# A minibinder against a DUF5130 domain-containing protein

The starting design is a 75-residue, three-helix minibinder that sits across a helix and an adjoining strand of its target, a DUF5130 domain-containing protein from Actinoplanes.

Target sequence: MTSGEAVVTDRESPFTTRQLLRLDEALRLADQATGLTFSIYLGELAEPIRESAEKLHSEIVDPHRAVLLAVSPSQRRLEIVTGDEARKRITDRDAKLAAFGMAGSFSGGDLIGGLMIGLDQLASHAGRS

Starting design: SEGDPFGFAYRQAYRLADAARRSGALGPELRRFERRLERVDRRLLDAEDVDYEEAEEIAREYRRIRDALRAALRR

Computed backbone of the complex, before any changes:
């Protein structure tokens, strides 16, 4: 993530200002609870999307403790990328369950709800710092 | 909506299978349900990317197993 903000978009956000404020608060609470850094990217991802998400993740400040949710509503795809310290707290299985859970909510048209629950699940799996 | 219908389906299916294992209610038949769960788990874990449509399909599989377990335990 190049801007330093917790929520980054490649174009205009699909969220209202109120929804963005809710996401920002949820991300700050997850950071506080876990000692990790949670960030969201909303936008298109060049194929292969896993590699593109990993590149975005590598640009986050302190990437070894960073958890990136890279979501592309237009491509109907997402990835969760964890740094090596974050991966000790959130297993690949836990990340996959959260990702598929979010994808299910996104498929039903609930982008903000899916993100909120996915963040809560990831933070819960990470536990307290 | 429920917020996380995929996760809900996943957890319900496993909760019922675990209860059946603890009680012994289904005897050897439980292994068929456990094999179905393992197959769906492998599909989930082996997915290269997370695709919205595949997530719905996987959730549907967990719900089918949950419903079949519920029906079997009612007898």

The binder's Phe6, Leu44, Ala47, Val50, Ala55 and Ile58 gather around the target's Phe100. The loop between the binder's second and third helices runs along the target strand, where Val50 and Tyr52 make backbone hydrogen bonds to Leu78 and Arg76. Salt bridges reach the target's Arg77 and Arg93.

All structures and changes in binding described here are predictions, not measurements. Each step applies its swaps to the current lead, initially the starting design.

## Step 1: F6Q/L45Y/E48T/D49L

The binder's Phe6 rests on target Phe100 and Gly101, Leu45 lies against Arg93, Glu48 grazes Glu79, and Asp49 pairs with Arg77. With all four replaced, the design ranks far worse and has no reliable pose. Losing both an aromatic contact and a salt bridge may be responsible, but no single swap can be blamed.

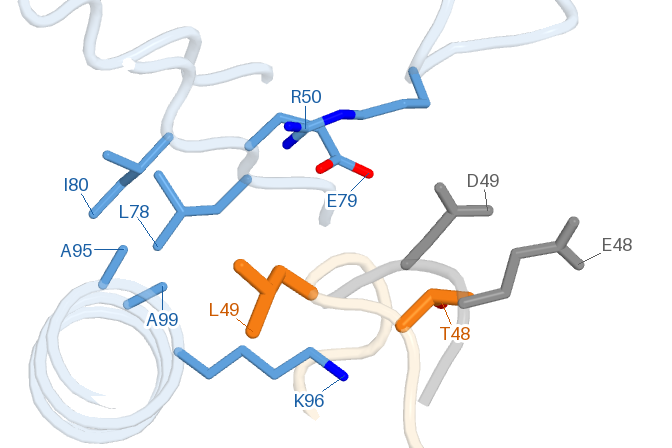
D49L and E48T near target Leu78, Glu79 and Lys96, with old side chains gray, new ones orange and target residues blue. Each close-up shows one of several predicted models, with close polar atoms joined by dashes; the text follows the consensus of the predictions, so the two can differ.

## Step 2: D41R

Asp41, on the binder's second helix, forms a salt bridge with target Arg93. Predicted affinity falls sharply with arginine here, and the complex cannot be modelled with confidence. The likely cause is that two positive charges now meet where opposite charges attracted.

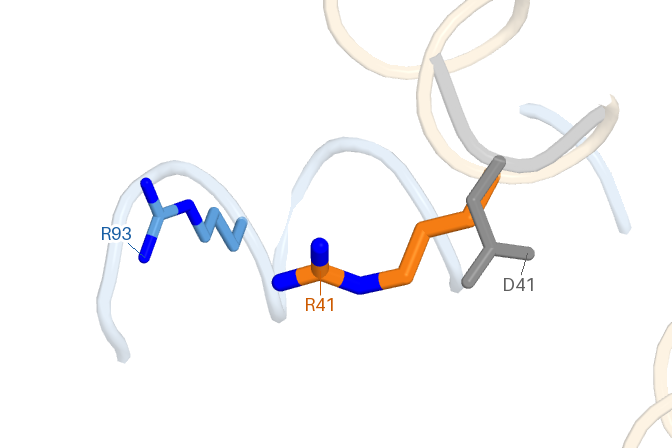
D41R beside target Arg93.

## Step 3: V50A

The binder's loop residue Val50 bonds to the backbone of target Leu78 and nestles against Leu78, Ala99 and Phe100. The alanine variant underperforms badly in silico, with no dependable pose. Removing two methyl groups may leave too little nonpolar packing, at least with the rest of this loop unchanged.

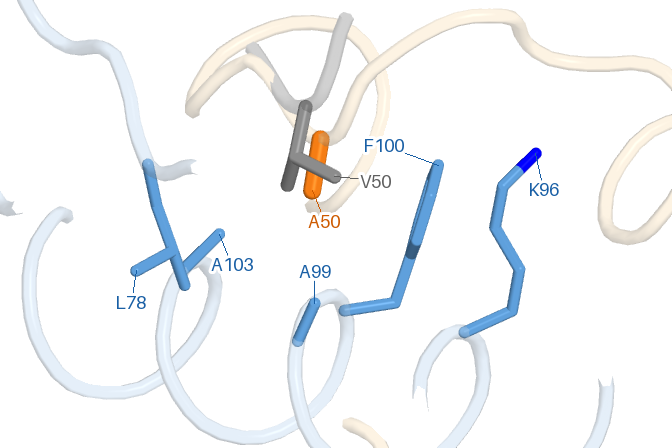
V50A among target Leu78, Ala99 and Phe100.

## Step 4: D41E/E56L

The binder's Asp41 pairs with target Arg93, while Glu56, on the third helix, hydrogen-bonds to target Ser107. The double swap ranks better and becomes the current lead.

Glu41 keeps the salt bridge, and Leu56 leans on Ser107 in place of the hydrogen bond. The binder's Phe6 also reaches target Leu97, and Leu45 reaches Lys96. A longer acid may meet Arg93 more comfortably, though either swap could account for the gain.

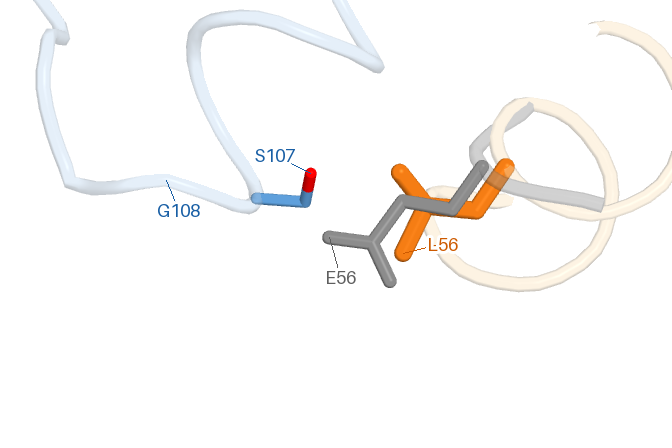
E56L beside target Ser107 and Gly108.

## Step 5: D49E/E54R

The binder's Asp49 bridges to target Arg77 and touches target Ile49 and Glu79, while Glu54 only brushes Phe100. Predicted affinity is about level, so neither swap is kept.

Glu49 preserves the bridge but comes near the target's negative Glu47, and Arg54 settles against Phe100. The binder's N-terminus gains contacts as its Tyr52 loses target Leu78. These gains and losses may cancel.

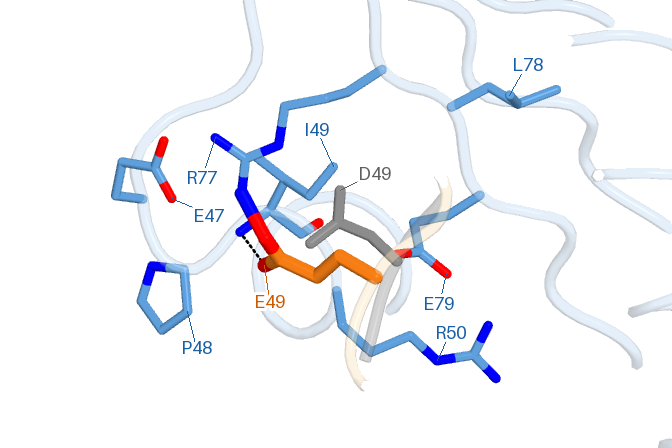
D49E near target Glu47, Ile49, Arg77 and Glu79.

## Step 6: Y52P/A55K

Besides its backbone bond to target Arg76, the binder's Tyr52 lies against Arg76, Arg77, Leu78, Ala103, Phe106 and Ser107. Nearby, binder Ala55 fits against Phe100 and Ala103. This variant ranks far worse and finds no convincing pose. Proline lacks both the aromatic ring and a backbone NH, and lysine is long and charged for so snug a site, so either could be the cause.

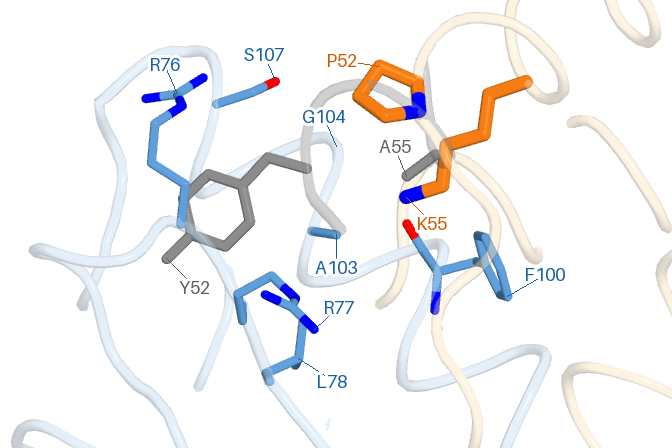
Y52P and A55K laid onto the earlier pose, near target Arg76, Phe100 and Ala103.

## Step 7: E29S/E41D/L44I/Y52E

In the binder, Glu29 has no lasting target contact, Glu41 pairs with Arg93, Leu44 covers Lys96, Leu97 and Phe100, and Tyr52 spans the target's strand and helix. Predicted affinity falls steeply, and the placement becomes uncertain. A charge in place of the tyrosine ring is a plausible cause, although the other swaps may contribute.

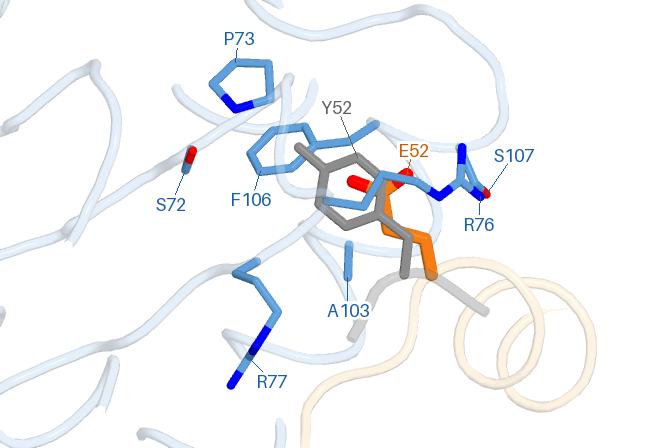
Y52E near target Arg76, Ala103 and Phe106.

## Step 8: Y52D/L56S

The binder's Tyr52 and Leu56 both touch target Ser107, the tyrosine also covering Ala103 and Phe106. The pair underperforms heavily in silico and yields no trustworthy pose. Both replacements are small and polar, which probably strips packing from this end of the target helix.

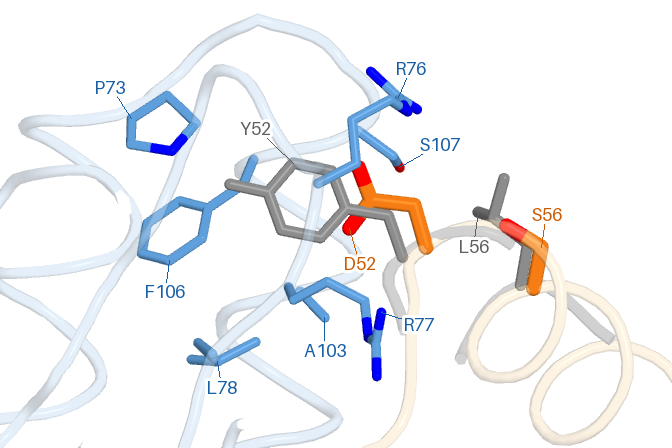
Y52D and L56S laid onto the earlier pose, near target Arg76, Phe106 and Ser107.

## Step 9: D49G

Here the only residue changed is the binder's Asp49, the salt-bridge partner of target Arg77. The design ranks worse and is set aside. Gly49 makes only glancing contact with target Leu78, Glu79 and Lys96, and binder Tyr52 slips off Leu78. In this version of the loop, nothing appears to make up for the lost bridge.

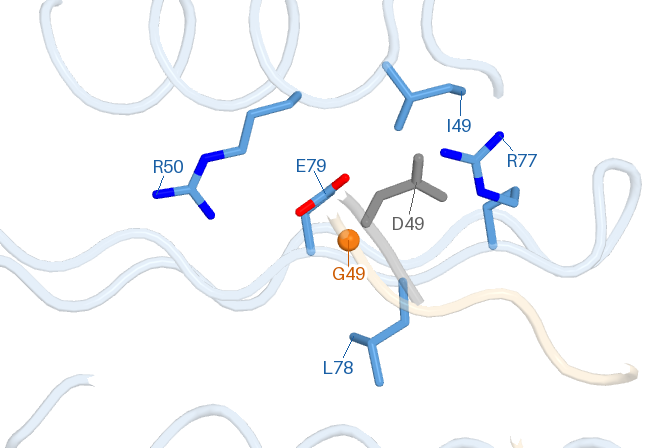
D49G near target Arg77, Leu78 and Glu79.

## Step 10: Y52L

Leucine replaces the binder's Tyr52, whose ring lies between target Arg76 and Phe106. The result is a large fall in predicted affinity, without a reliable pose. Nonpolar character is evidently not enough, and the site may need the reach and flat face of a ring.

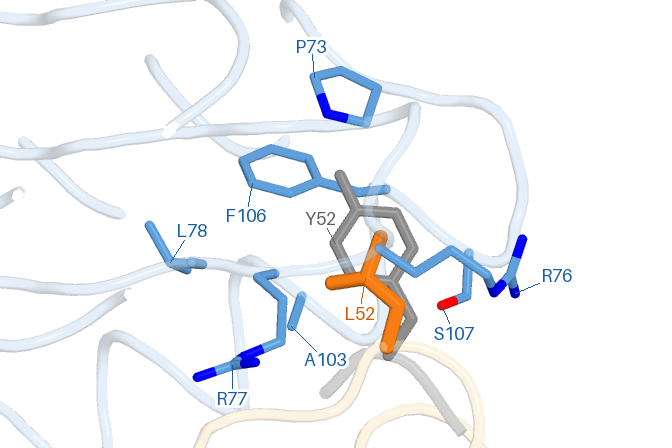
Y52L near target Arg76, Ala103 and Phe106.

## Step 11: Y52D

Aspartate again replaces the binder's Tyr52 against target Arg76, Ala103 and Phe106, this time with Leu56 retained. The variant ranks far worse, and its position on the target is unresolved. This swap alone is therefore enough to give a loss like that of step 8. Nearby target arginines apparently cannot compensate for the missing ring by attracting an acid.

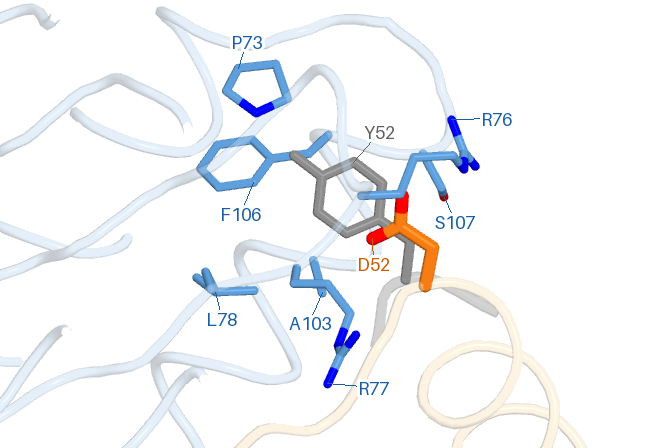
Y52D laid onto the earlier pose, near target Arg76, Arg77 and Phe106.

## Step 12: L45M

Leu45, on the binder's second helix, lies against target Arg93 and Lys96. Methionine outperforms it in silico, and this design becomes the current lead. Met45 holds both contacts and extends to target Asp92. Its flexible, unbranched chain probably fits better along the hydrocarbon stems of these charged residues.

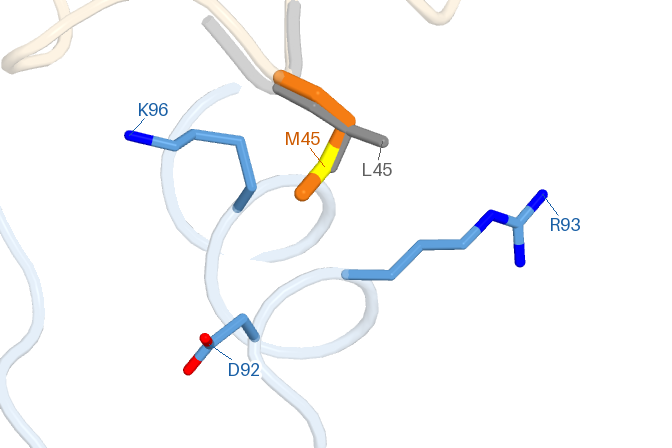
L45M beside target Asp92, Arg93 and Lys96.

## Step 13: D49G/V50A/D51S/L56E

In the binder's loop, Asp49 bridges to target Arg77, Val50 sits against Leu78, Ala99 and Phe100, and Asp51 touches Arg77. Binder Leu56 rests on Ser107. Predicted affinity rises, and all four swaps pass into the current lead.

Gly49 makes a backbone hydrogen bond to target Glu79, and the binder's Glu48 gains one to Arg77. Ala50 keeps valine's contacts, Ser51 makes only faint ones, and Glu56 restores the hydrogen bond to Ser107. Binder Glu53 and Glu54 pick up Arg76 and Phe100, while Phe6 loses Leu97 and Tyr52 loses Arg77 and Leu78.

D49G and V50A each ranked worse alone, so their effect depends on context. Perhaps a slimmer, less acidic loop can settle differently along the strand, though no one swap can take the credit.

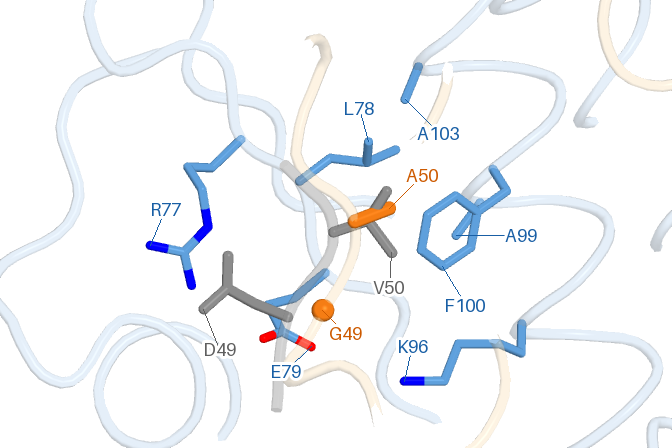
V50A and D49G near target Arg77, Leu78, Glu79 and Phe100.

## Step 14: G3Y/Y52G

The binder's Gly3 makes a backbone hydrogen bond to target Ser105, and Tyr52 now lies against Arg76, Ala103, Phe106 and Ser107. The design ranks far worse, with no credible pose. Removing the side chain at position 52 could explain this, though added bulk at position 3 may also interfere.

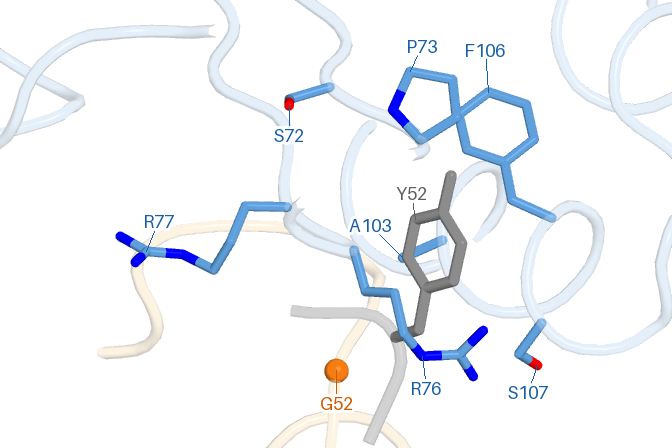
Y52G laid onto the earlier pose, near target Arg76, Ala103 and Phe106.

## Step 15: F6W/E54P

The binder's Phe6 covers target Phe100 and Gly101, and Glu54 also touches Phe100. This combination underperforms in silico and is dropped.

Trp6 merely grazes target Gln121, and Pro54 has no stable contact. Binder Phe8 moves onto Gly101, Met102 and Ile117, while Gly3 and Tyr10 lose their hydrogen bonds to Ser105 and Arg93. The larger ring may not fit the phenylalanine site, although proline could also disturb the third helix.

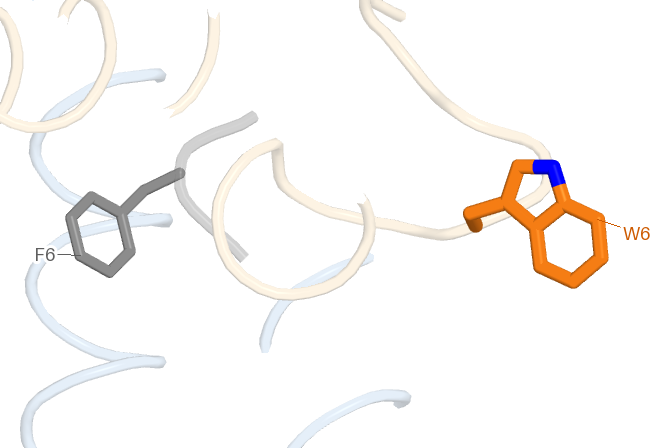
F6W with the old binder laid onto the new pose and no target residue near enough to draw.

## Step 16: A50E

The binder's Ala50 bonds to the backbone of target Leu78 and tucks against Leu78, Ala99 and Phe100. With glutamate, predicted affinity falls a long way. Glu50 retains these contacts and even adds a salt bridge to target Lys96, but it lies close to the negative Glu79. Repulsion and the cost of burying a charge among nonpolar groups probably outweigh the new bridge.

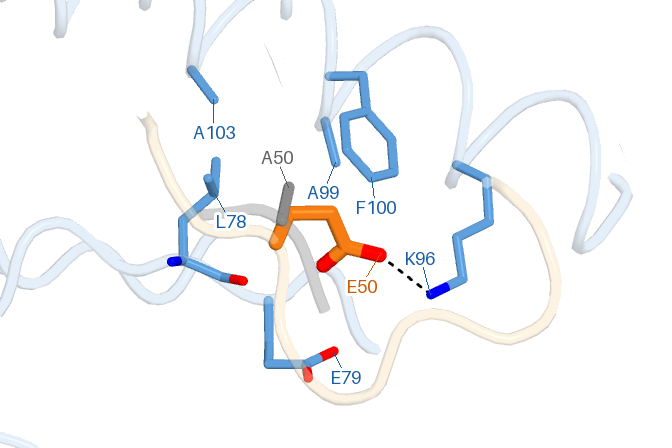
A50E among target Leu78, Glu79, Lys96 and Phe100.

## Step 17: F6Q/Y52M

Two binder rings are replaced: Phe6, on target Phe100 and Gly101, and Tyr52, between Arg76 and the target helix. The variant ranks far worse.

Met52 keeps the backbone bond and most of the packing but loses target Ser107. Gln6 hardly reaches Gly101 and Ser105, and the binder's N-terminal hydrogen bonds to Ser105 and Gln121 disappear. Both ends of the interface seem weakened, in unknown proportions.

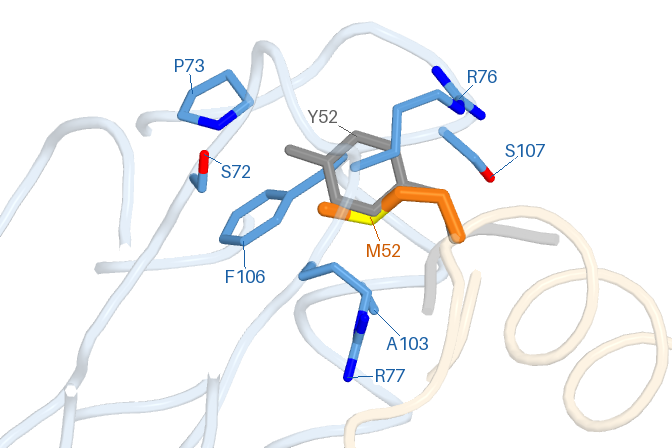
Y52M near target Arg76, Ala103, Phe106 and Ser107.

## Step 18: F6N/E56Q

The binder's Phe6 lies on target Phe100 and Gly101, while Glu56 hydrogen-bonds to Ser107. In silico, the double swap underperforms by a wide margin.

Gln56 keeps the bond, but Asn6 makes no lasting contact and the pose shifts. Binder Phe8 moves onto target Gly101, Met102 and Ile117 as the N-terminal hydrogen bonds are lost. This points to F6N as the likelier cause.

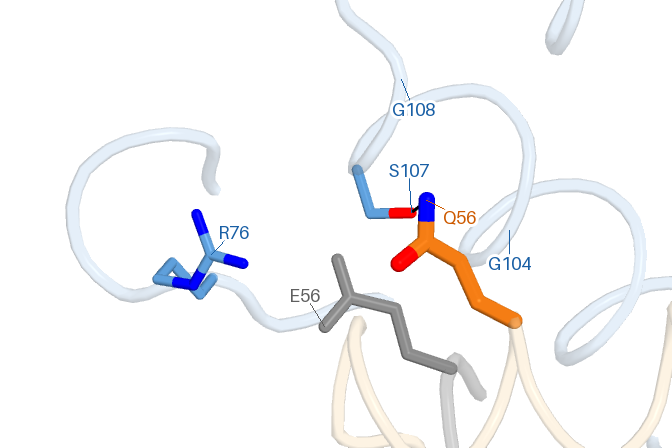
E56Q near target Arg76, Gly104 and Ser107.

## The final design

The best design is the one from step 13, which differs from the start by D41E/L45M/D49G/V50A/D51S. It ranks far better than the starting design, and its interface is predicted with confidence.

Final sequence: SEGDPFGFAYRQAYRLADAARRSGALGPELRRFERRLERVERRLMDAEGASYEEAEEIAREYRRIRDALRAALRR

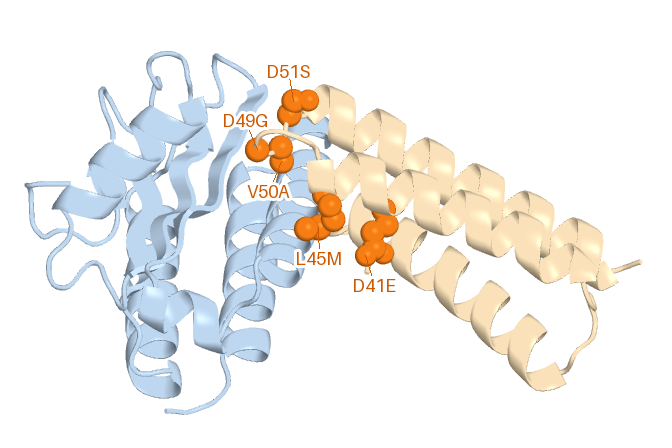
The final complex, with the target pale blue, the binder pale orange and side chains that differ from the start as orange spheres.

## What the target wants

The predictions favor a nonpolar cluster around target Phe100, supplied by the binder's Phe6, Leu44, Ala50, Ala55 and Ile58, with Tyr52 between target Arg76 and Phe106. Every replacement of Tyr52 ranks far worse, including leucine and aspartate on their own. Phenylalanine also appears preferred at binder position 6, although it is only ever changed alongside other residues.

Facing target Arg93, the predictions favor an acid at binder position 41 and methionine over leucine at 45. Along the target strand they favor backbone hydrogen bonds from binder residues 48, 49, 50 and 52, with Gly49 and Ala50 helping only as part of a combined change. Binder position 56 is more permissive, as both glutamate and leucine appear in improved designs.

The changes to avoid are a positive charge opposite target Arg93, an acid at binder position 50, loss of the aromatic side chains at 6 and 52, and trimming the loop at 49 or 50 in isolation.